Scientist: Archaeal ribonuclease P protein component 4 offers a site where nonpolar side chains and exposed strand backbone lie among prolines and charged residues. How does a binder cover the greasy parts without stranding polar groups away from water?

The target is: MGRRHVGKRDAKDIARERIETLFGLAEKEALGGSTARAKRYVTLALRLGERHKVRAGHKRTYCPSCYAFFTPPKNLRVRTHNGRVSMTCLECGHIIRYPVKRPRA

The starting minibinder, 92 residues long, is: DIWREALIHMARLWVRFANGEIGRAEVARQVERVRVPRIRRNLRRIVREADSPDDLAHRLMMAVTEVVGQVDVRWELSYDPATDRYSVEINQ

In silico complex, binder last:
């Protein structure tokens, strides 16, 4: 099939592209030390996903409670204990827990 | 267990890179010592595609975090702001 028509893209494709751009900006700002700007980019990306009914994605790159963009180990502690992974956001204290998929023999 | 070996190697590699002890070229060489093929391929891609040293360090750490969920190893990664240095403790 041919290429898409020049100048026409659906709203969901545009939203997905903007979401990717916003998460890229969140990373850049967080690595540069601007926690507040990084949070803003994360929240804008999530709002776009809600508005256009597309997945924002990028799970576990940001805190689901305070929306800080994770830059481990500075603002995220990752530990394993009793077959579980514990990810603690050091900005707000929220803890994300997941089972280890390959437990020790 | 080559998965546990890979995690330990990746974590130590990350610490050395993040502390400025090695550069991208040495990271690329050390990636080849990872014995899990799927992890090695992913690390090659990360090294090739990273936009900057900070981006490379970040992508390496995210890869470490992904593998942590597949290996039951006690470990702790730390940052000391007084010395601006990273360290890793791995307990078996």
């Amino acid at each position: 099939m041919g290429r898409r028509h020049v100048g026409k893209r659906d709203a969901k494709d545009i939203a997905r592209e903007r979401i990717e751009t916003l998460f890229g900006l969140a990373e850049k700002e967080a690595l540069g030390g601007s926690t507040a700007r990084a949070k803003r980019y994360v929240t804008l990306a999530l709002r776009l996903g809600e508005r256009h009914k597309v997945r924002a994605g990028h799970k576990r790159t940001y805190c689901p409670s305070c929306y800080a963009f994770f830059t481990p180990p500075k603002n995220l502690r990752v530990r394993t204990h009793n077959g579980r992974v514990s990810m603690t956001c050091l900005e707000c204290g929220h803890i994300i827990r997941y089972p280890v998929k390959r437990p020790r023999a | 267990d080559i998965w546990r070996e890979a995690l330990i190697h990746m974590a130590r590699l990350w610490v050395r890179f993040a502390n400025g002890e090695i550069g991208r070229a040495e990271v690329a060489r050390q990636v080849e010592r990872v014995r899990v093929p799927r992890i090695r391929r992913n690390l090659r891609r990360i090294v090739r595609e990273a936009d900057s040293p900070d981006d490379l360090a970040h992508r390496l750490m995210m890869a470490v975090t992904e593998v942590v969920g597949q290996v039951d190893v006690r470990w702790e990664l730390s940052y000391d702001p007084a010395t601006d240095r990273y360290s890793v403790e791995i307990n078996q």

Colleague: It lays its fourth helix and first strand against that surface. Nothing here is measured: the structures and all effects on binding are a model's predictions.

Scientist: What does D72->P do, in the binder loop joining that helix and strand?

Colleague: D72 only grazes target G83, V100, R102 and P103. Predicted binding is reduced, so the starting design stays. The mutant cannot be placed reliably on the target, leaving the cause uncertain, though proline may restrict a bend the loop needs.

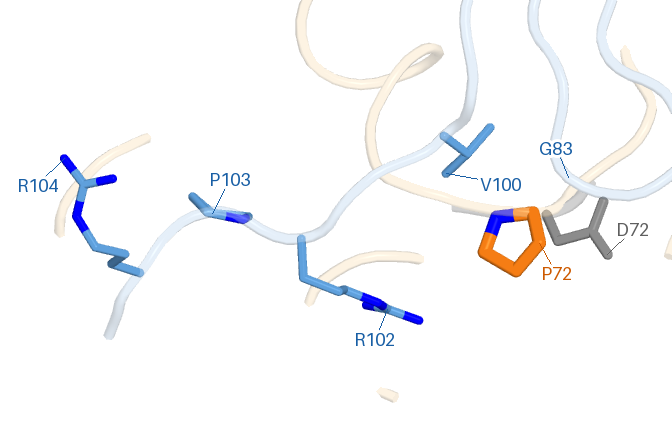
Binder D72->P near target G83, V100, R102 and P103, with the old side chain gray, the new one orange and target residues blue. Each close-up shows one of several predicted models, with close polar atoms joined by dashes; some don't hold up in repeat predictions, and the text doesn't count them.

Scientist: And V68->E, in the binder's fourth helix?

Colleague: V68 rests against target V85. The swap brings a large predicted loss and is dropped. There is no trustworthy bound structure to inspect, but a carboxylate would probably pay heavily for shedding water beside a nonpolar side chain.

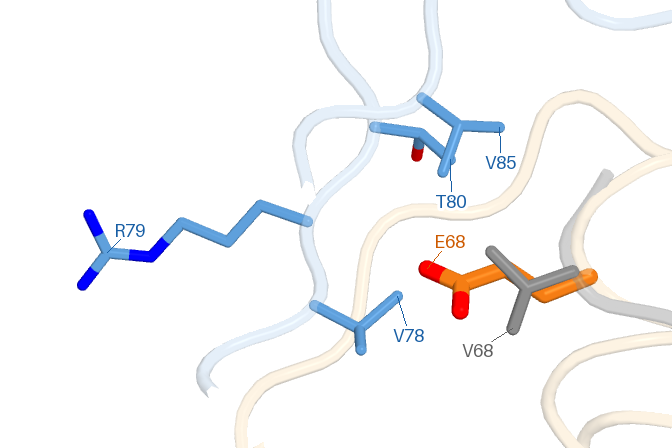
Binder V68->E, overlaid on the earlier design's pose, with target V78, T80 and V85.

Scientist: One helical turn back, binder T65 touches target V78. What about T65->M?

Colleague: Predicted affinity is higher, making this the best design so far. M65 keeps target V78 and also reaches M87, while binder E76 settles against target R79. A longer, nonpolar side chain seems to cover these strand residues better than threonine.

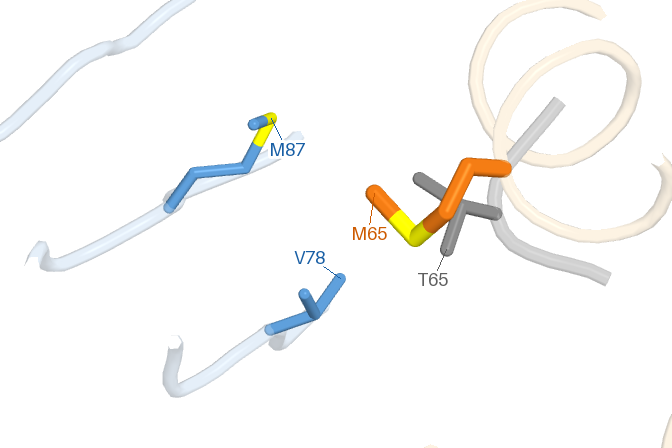
Binder T65->M beside target V78 and M87.

Scientist: With M65 in place, how does V68->M fare?

Colleague: In this design, V68 just brushes target T80, V85, Y98 and V100. The mutant outperforms it in silico, and the swap is carried forward. M68 lies against target V78, T80 and V85, and binder M65 adds target L76. Methionine likely spans a gap that valine is too short to fill.

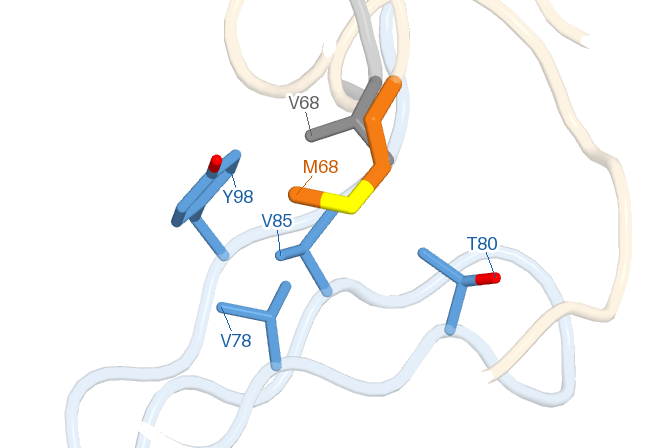
Binder V68->M among target V78, T80, V85 and Y98.

Scientist: On the binder's first strand, E76 leans on target R79 and forms a salt bridge with it. What follows from E76->A?

Colleague: Predicted binding is essentially unchanged, and E76 stays. Alanine still touches the arginine without pairing with its charge. Perhaps water competes well enough that the bridge is worth little.

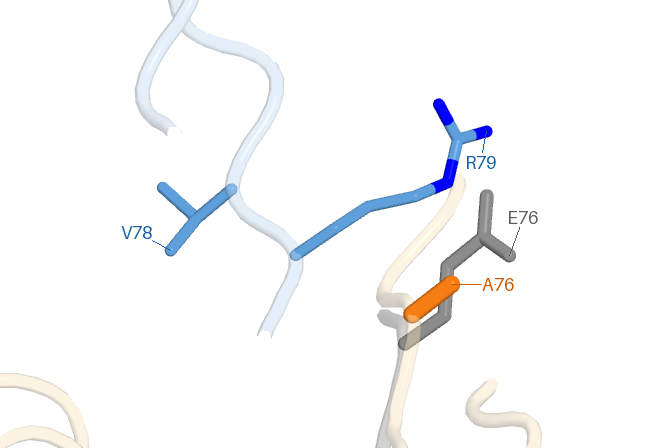
Binder E76->A with target V78 and R79.

Scientist: What happens with D55->L, early in the binder's fourth helix?

Colleague: D55 sits close to target E27, which is also negative. The swap gives a predicted gain and joins the best design so far. L55 contacts target E27 and L31, and binder R59 now forms a salt bridge with E27. Binder H58 loses target F69, and binder D72 loses a hydrogen bond to the backbone of target G83. Relieved repulsion, added packing and the new bridge may all contribute, and this swap cannot separate them.

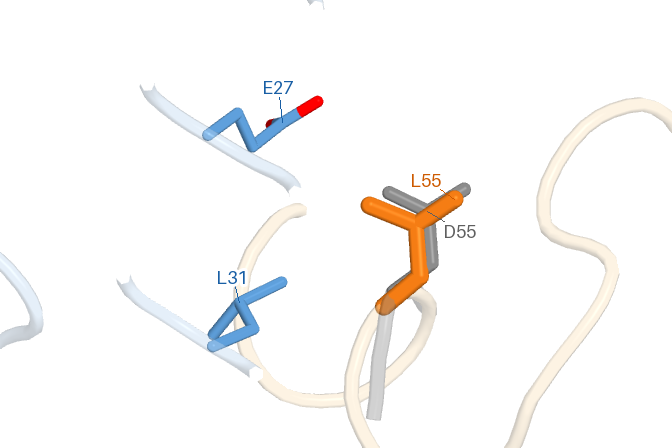
Binder D55->L next to target E27 and L31.

Scientist: Binder H58 also touches target E27 and L31. How does H58->F compare?

Colleague: Predicted affinity is lower, so histidine remains. Phenylalanine holds both contacts and adds target F69 and T71, and the bond from binder D72 to target G83 returns. However, binder L55 comes off target L31. The larger ring may disturb its neighbour's fit, so touching more residues need not help.

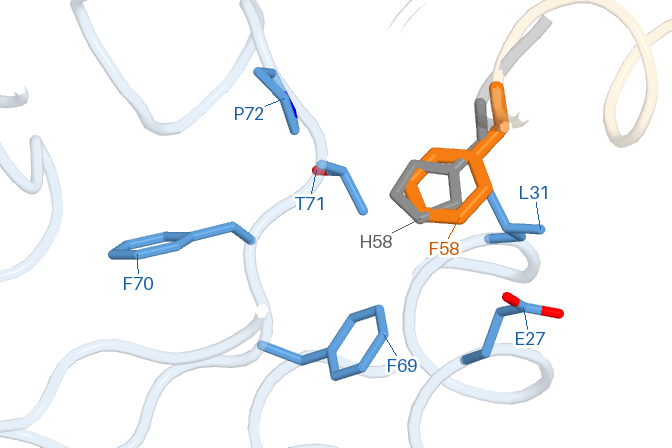
Binder H58->F with target E27, L31, F69 and T71.

Scientist: Next along the binder helix is R59, paired with target E27. What does R59->I give?

Colleague: A predicted loss, and R59 is retained. Isoleucine finds no lasting contact with the target, and binder L55 again slips from target L31. New contacts elsewhere, including binder R74 against target H81, apparently fail to compensate. This salt bridge seems to matter more than the one made by binder E76, possibly because it holds this end of the helix in place.

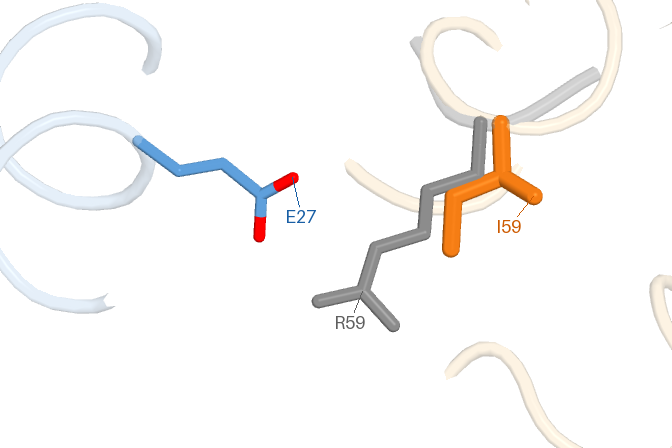
Binder R59->I near target E27.

Scientist: Suppose binder H58, against target E27 and L31, takes the swap H58->W?

Colleague: That mutant underperforms by a wide margin in silico and is set aside. Tryptophan touches target L31 and T71 but no longer E27. Its double ring is probably too bulky to sit as histidine does.

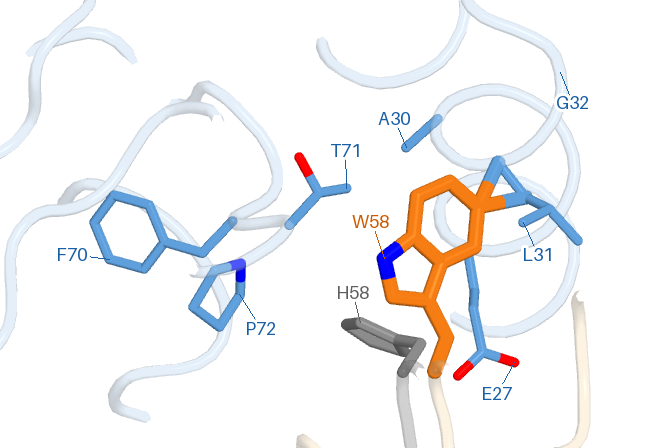
Binder H58->W amid target E27, L31, F70, T71 and P72.

Scientist: What does E76->A do now that the binder carries L55?

Colleague: Beforehand, E76 still has both its packing and its salt bridge with target R79. Predicted affinity is about the same, so the swap is not adopted. Alanine again preserves the packing alone, which supports the idea that this charge is dispensable.

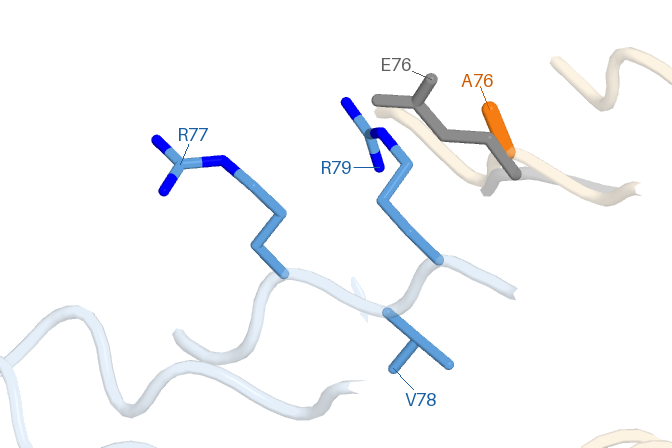
Binder E76->A alongside target R77, V78 and R79.

Scientist: And E76->Q, putting an amide in place of the acid that pairs with target R79?

Colleague: There is no clear predicted gain or loss, and the best design so far stands. Glutamine rests on target R79 without a salt bridge, while binder W3 picks up target R102. Since alanine does about as well, side-chain length seems to count for little here too.

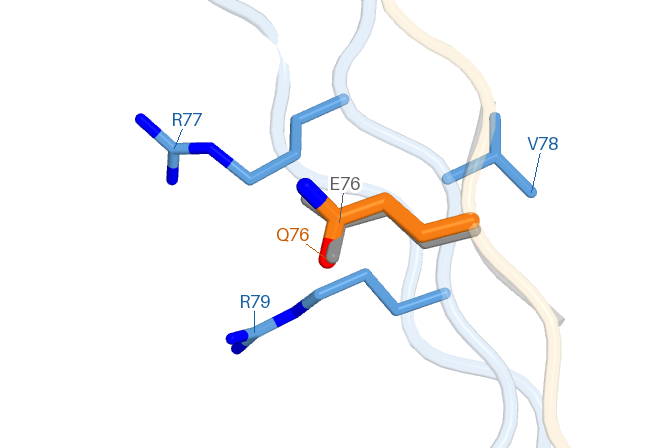
Binder E76->Q alongside target R77, V78 and R79.

Scientist: What about H58->K, where the binder's histidine meets target E27 and L31?

Colleague: Predicted binding is sharply reduced, so H58 stays. Lysine keeps only target L31 and forms no salt bridge with E27. Binder L55 loses both those target residues, and binder M62 loses target T61, although a few contacts appear farther away. A flexible, charged chain may unsettle the whole patch; an opposite charge nearby does not guarantee a pairing.

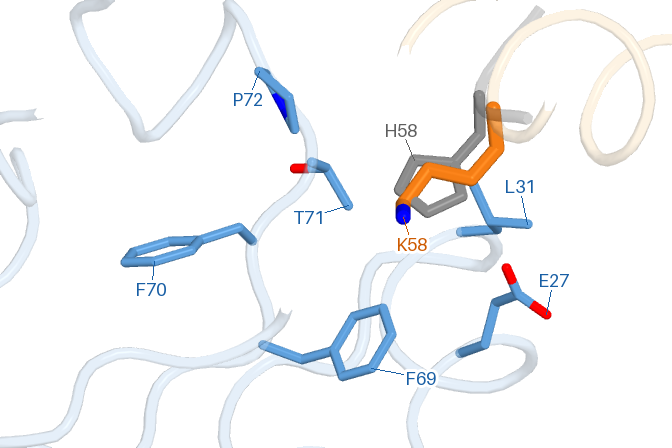
Binder H58->K with target E27, L31, F69 and T71.

Scientist: How does H58->L do against those same two histidine partners, target E27 and L31?

Colleague: It underperforms in silico and is not kept. Leucine touches both, and binder M62 even gains target F70, so the contacts do not explain the result. Taken together, the swaps here suggest that histidine's compact, polar ring suits a spot bordered by both an acid and a leucine.

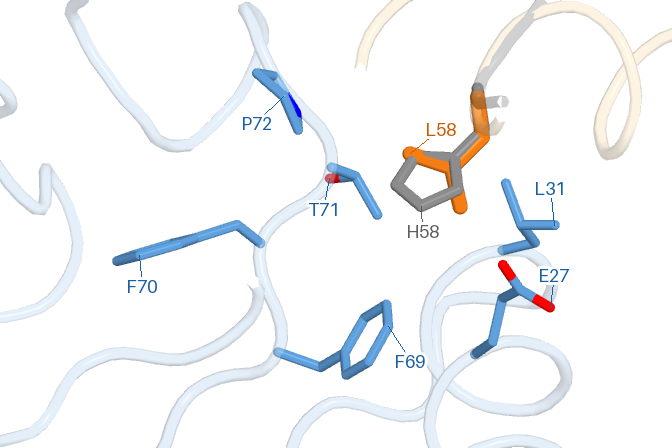
Binder H58->L with target E27, L31, F69 and F70.

Scientist: In the best design so far, binder M68 sits on target V78. What comes of M68->E?

Colleague: Predicted affinity is much lower, and methionine stays. Glutamate still reaches target V78 and makes a hydrogen bond to T80, while binder W3 and Q70 gain contacts with target R102. These probably cannot repay the cost of putting a charge on a nonpolar patch, which also fits V68->E.

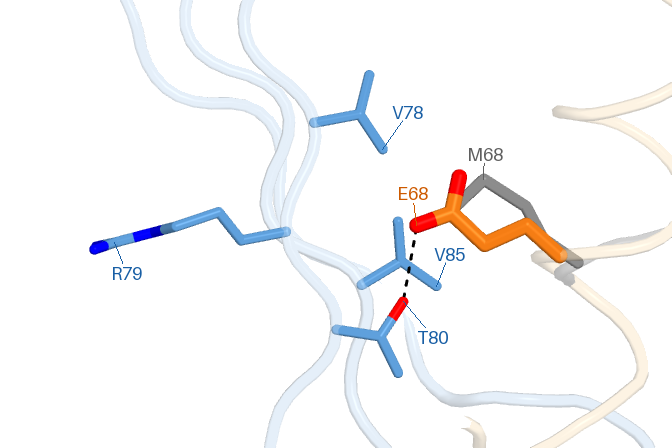
Binder M68->E near target V78, R79, T80 and V85.

Scientist: What is the effect of W75->M, in the binder's first strand?

Colleague: W75 presses against target T80 and is hydrogen bonded to it through the backbone. Predicted binding is improved, and this mutant becomes the best design so far. M75 retains only the backbone-to-backbone bond with target T80, but binder L77 gains target V78 and binder M61 gains target P73. The slimmer side chain may let the surrounding strand and helix settle closer.

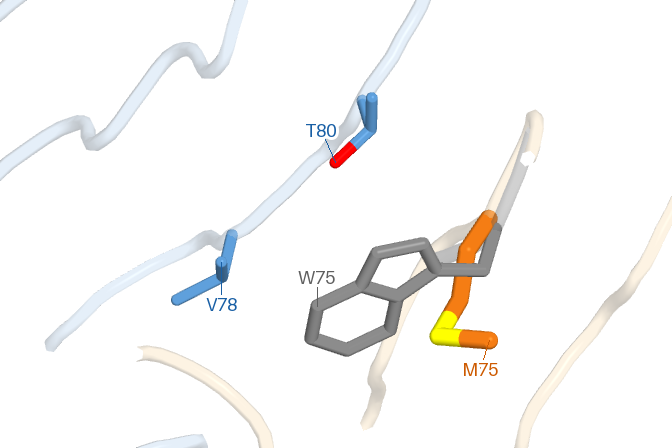
Binder W75->M beside target V78 and T80.

Scientist: With M75 carried forward, binder M68 contacts target V78 and R79. What about M68->S?

Colleague: The result is a predicted loss, so M68 remains. Serine merely skims target T80, V85 and V100. Binder D1 and Q70 gain contacts around target R102, while binder L55 loses target L31. Serine is likely too short and polar to fill the space, though it avoids glutamate's charge.

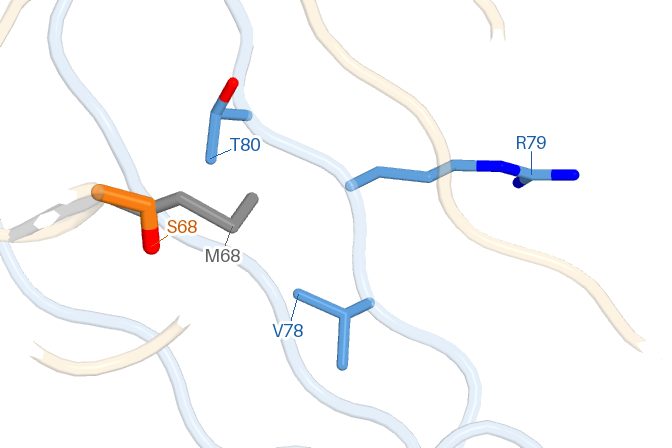
Binder M68->S near target V78, R79 and T80.

Scientist: On the binder's second strand, Y86 lies across target P73 and K74. How does Y86->Q turn out?

Colleague: It performs about equally in silico, and tyrosine is retained. Glutamine keeps target P73 but gives up K74, while binder M68 gains target T80. Either the ring contributes little or the changes offset one another.

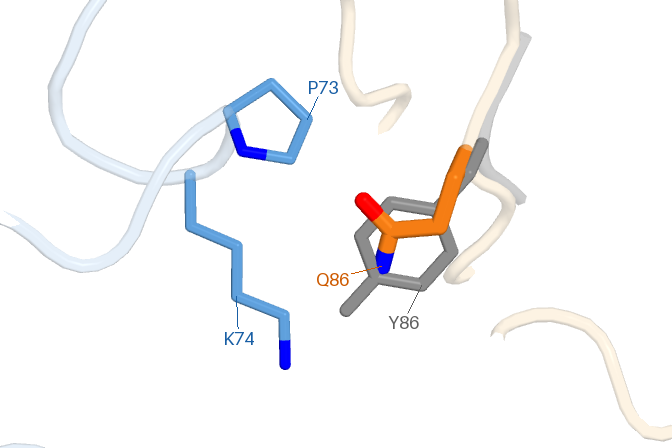
Binder Y86->Q with target P73 and K74.

Scientist: Binder E76 now touches target R79 without a salt bridge. What does E76->D do?

Colleague: Predicted binding is effectively unchanged, so E76 stays. Aspartate both touches the arginine and forms a salt bridge with it. Making this bridge appears to matter as little as removing it.

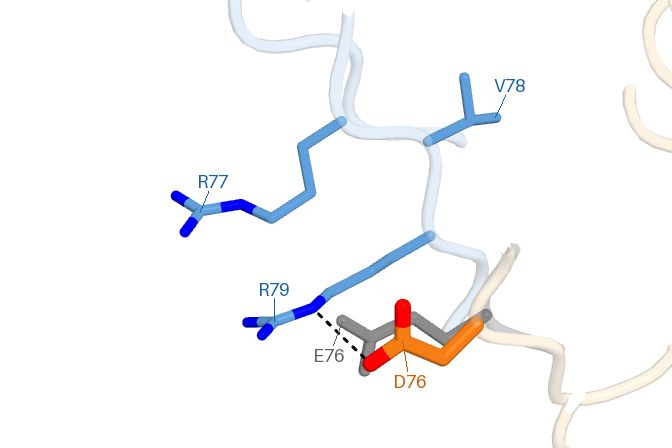
Binder E76->D alongside target R77, V78 and R79.

Scientist: Which design comes out best overall?

Colleague: The one combining D55->L, T65->M, V68->M and W75->M. Its predicted affinity is far higher than that of the start, and its interface is modelled with confidence.

Its sequence is: DIWREALIHMARLWVRFANGEIGRAEVARQVERVRVPRIRRNLRRIVREADSPDLLAHRLMMAVMEVMGQVDVRMELSYDPATDRYSVEINQ

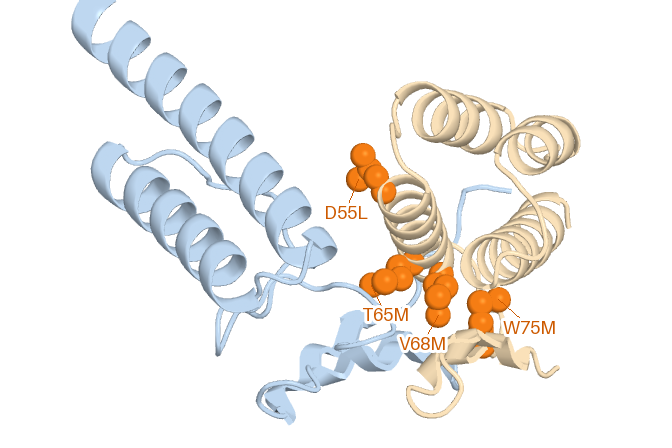
The whole final complex, with the target pale blue, the binder pale orange and side chains that differ from the start as orange spheres.

Scientist: So what does this target want from a binder?

Colleague: The predictions favor long, nonpolar side chains at binder positions 65 and 68, where methionines cover the target strands around V78. Against the target's helix residues E27 and L31, they favor leucine at binder position 55, histidine at 58 and an arginine at 59 to pair with the acid. At binder position 75 they prefer methionine to tryptophan, in a strand that makes backbone hydrogen bonds with target V78 and T80. Binder W14, M61, M62 and Y79 cover the target loop around P72 and P73, though no swap tests their worth.

Binder position 76 tolerates every replacement tried, and 86 accepts glutamine. The predictions disfavor an acid at binder position 55, isoleucine at 59, serine at 68, proline at 72, and phenylalanine or leucine at 58. They weigh most heavily against glutamate at 68 and tryptophan or lysine at 58.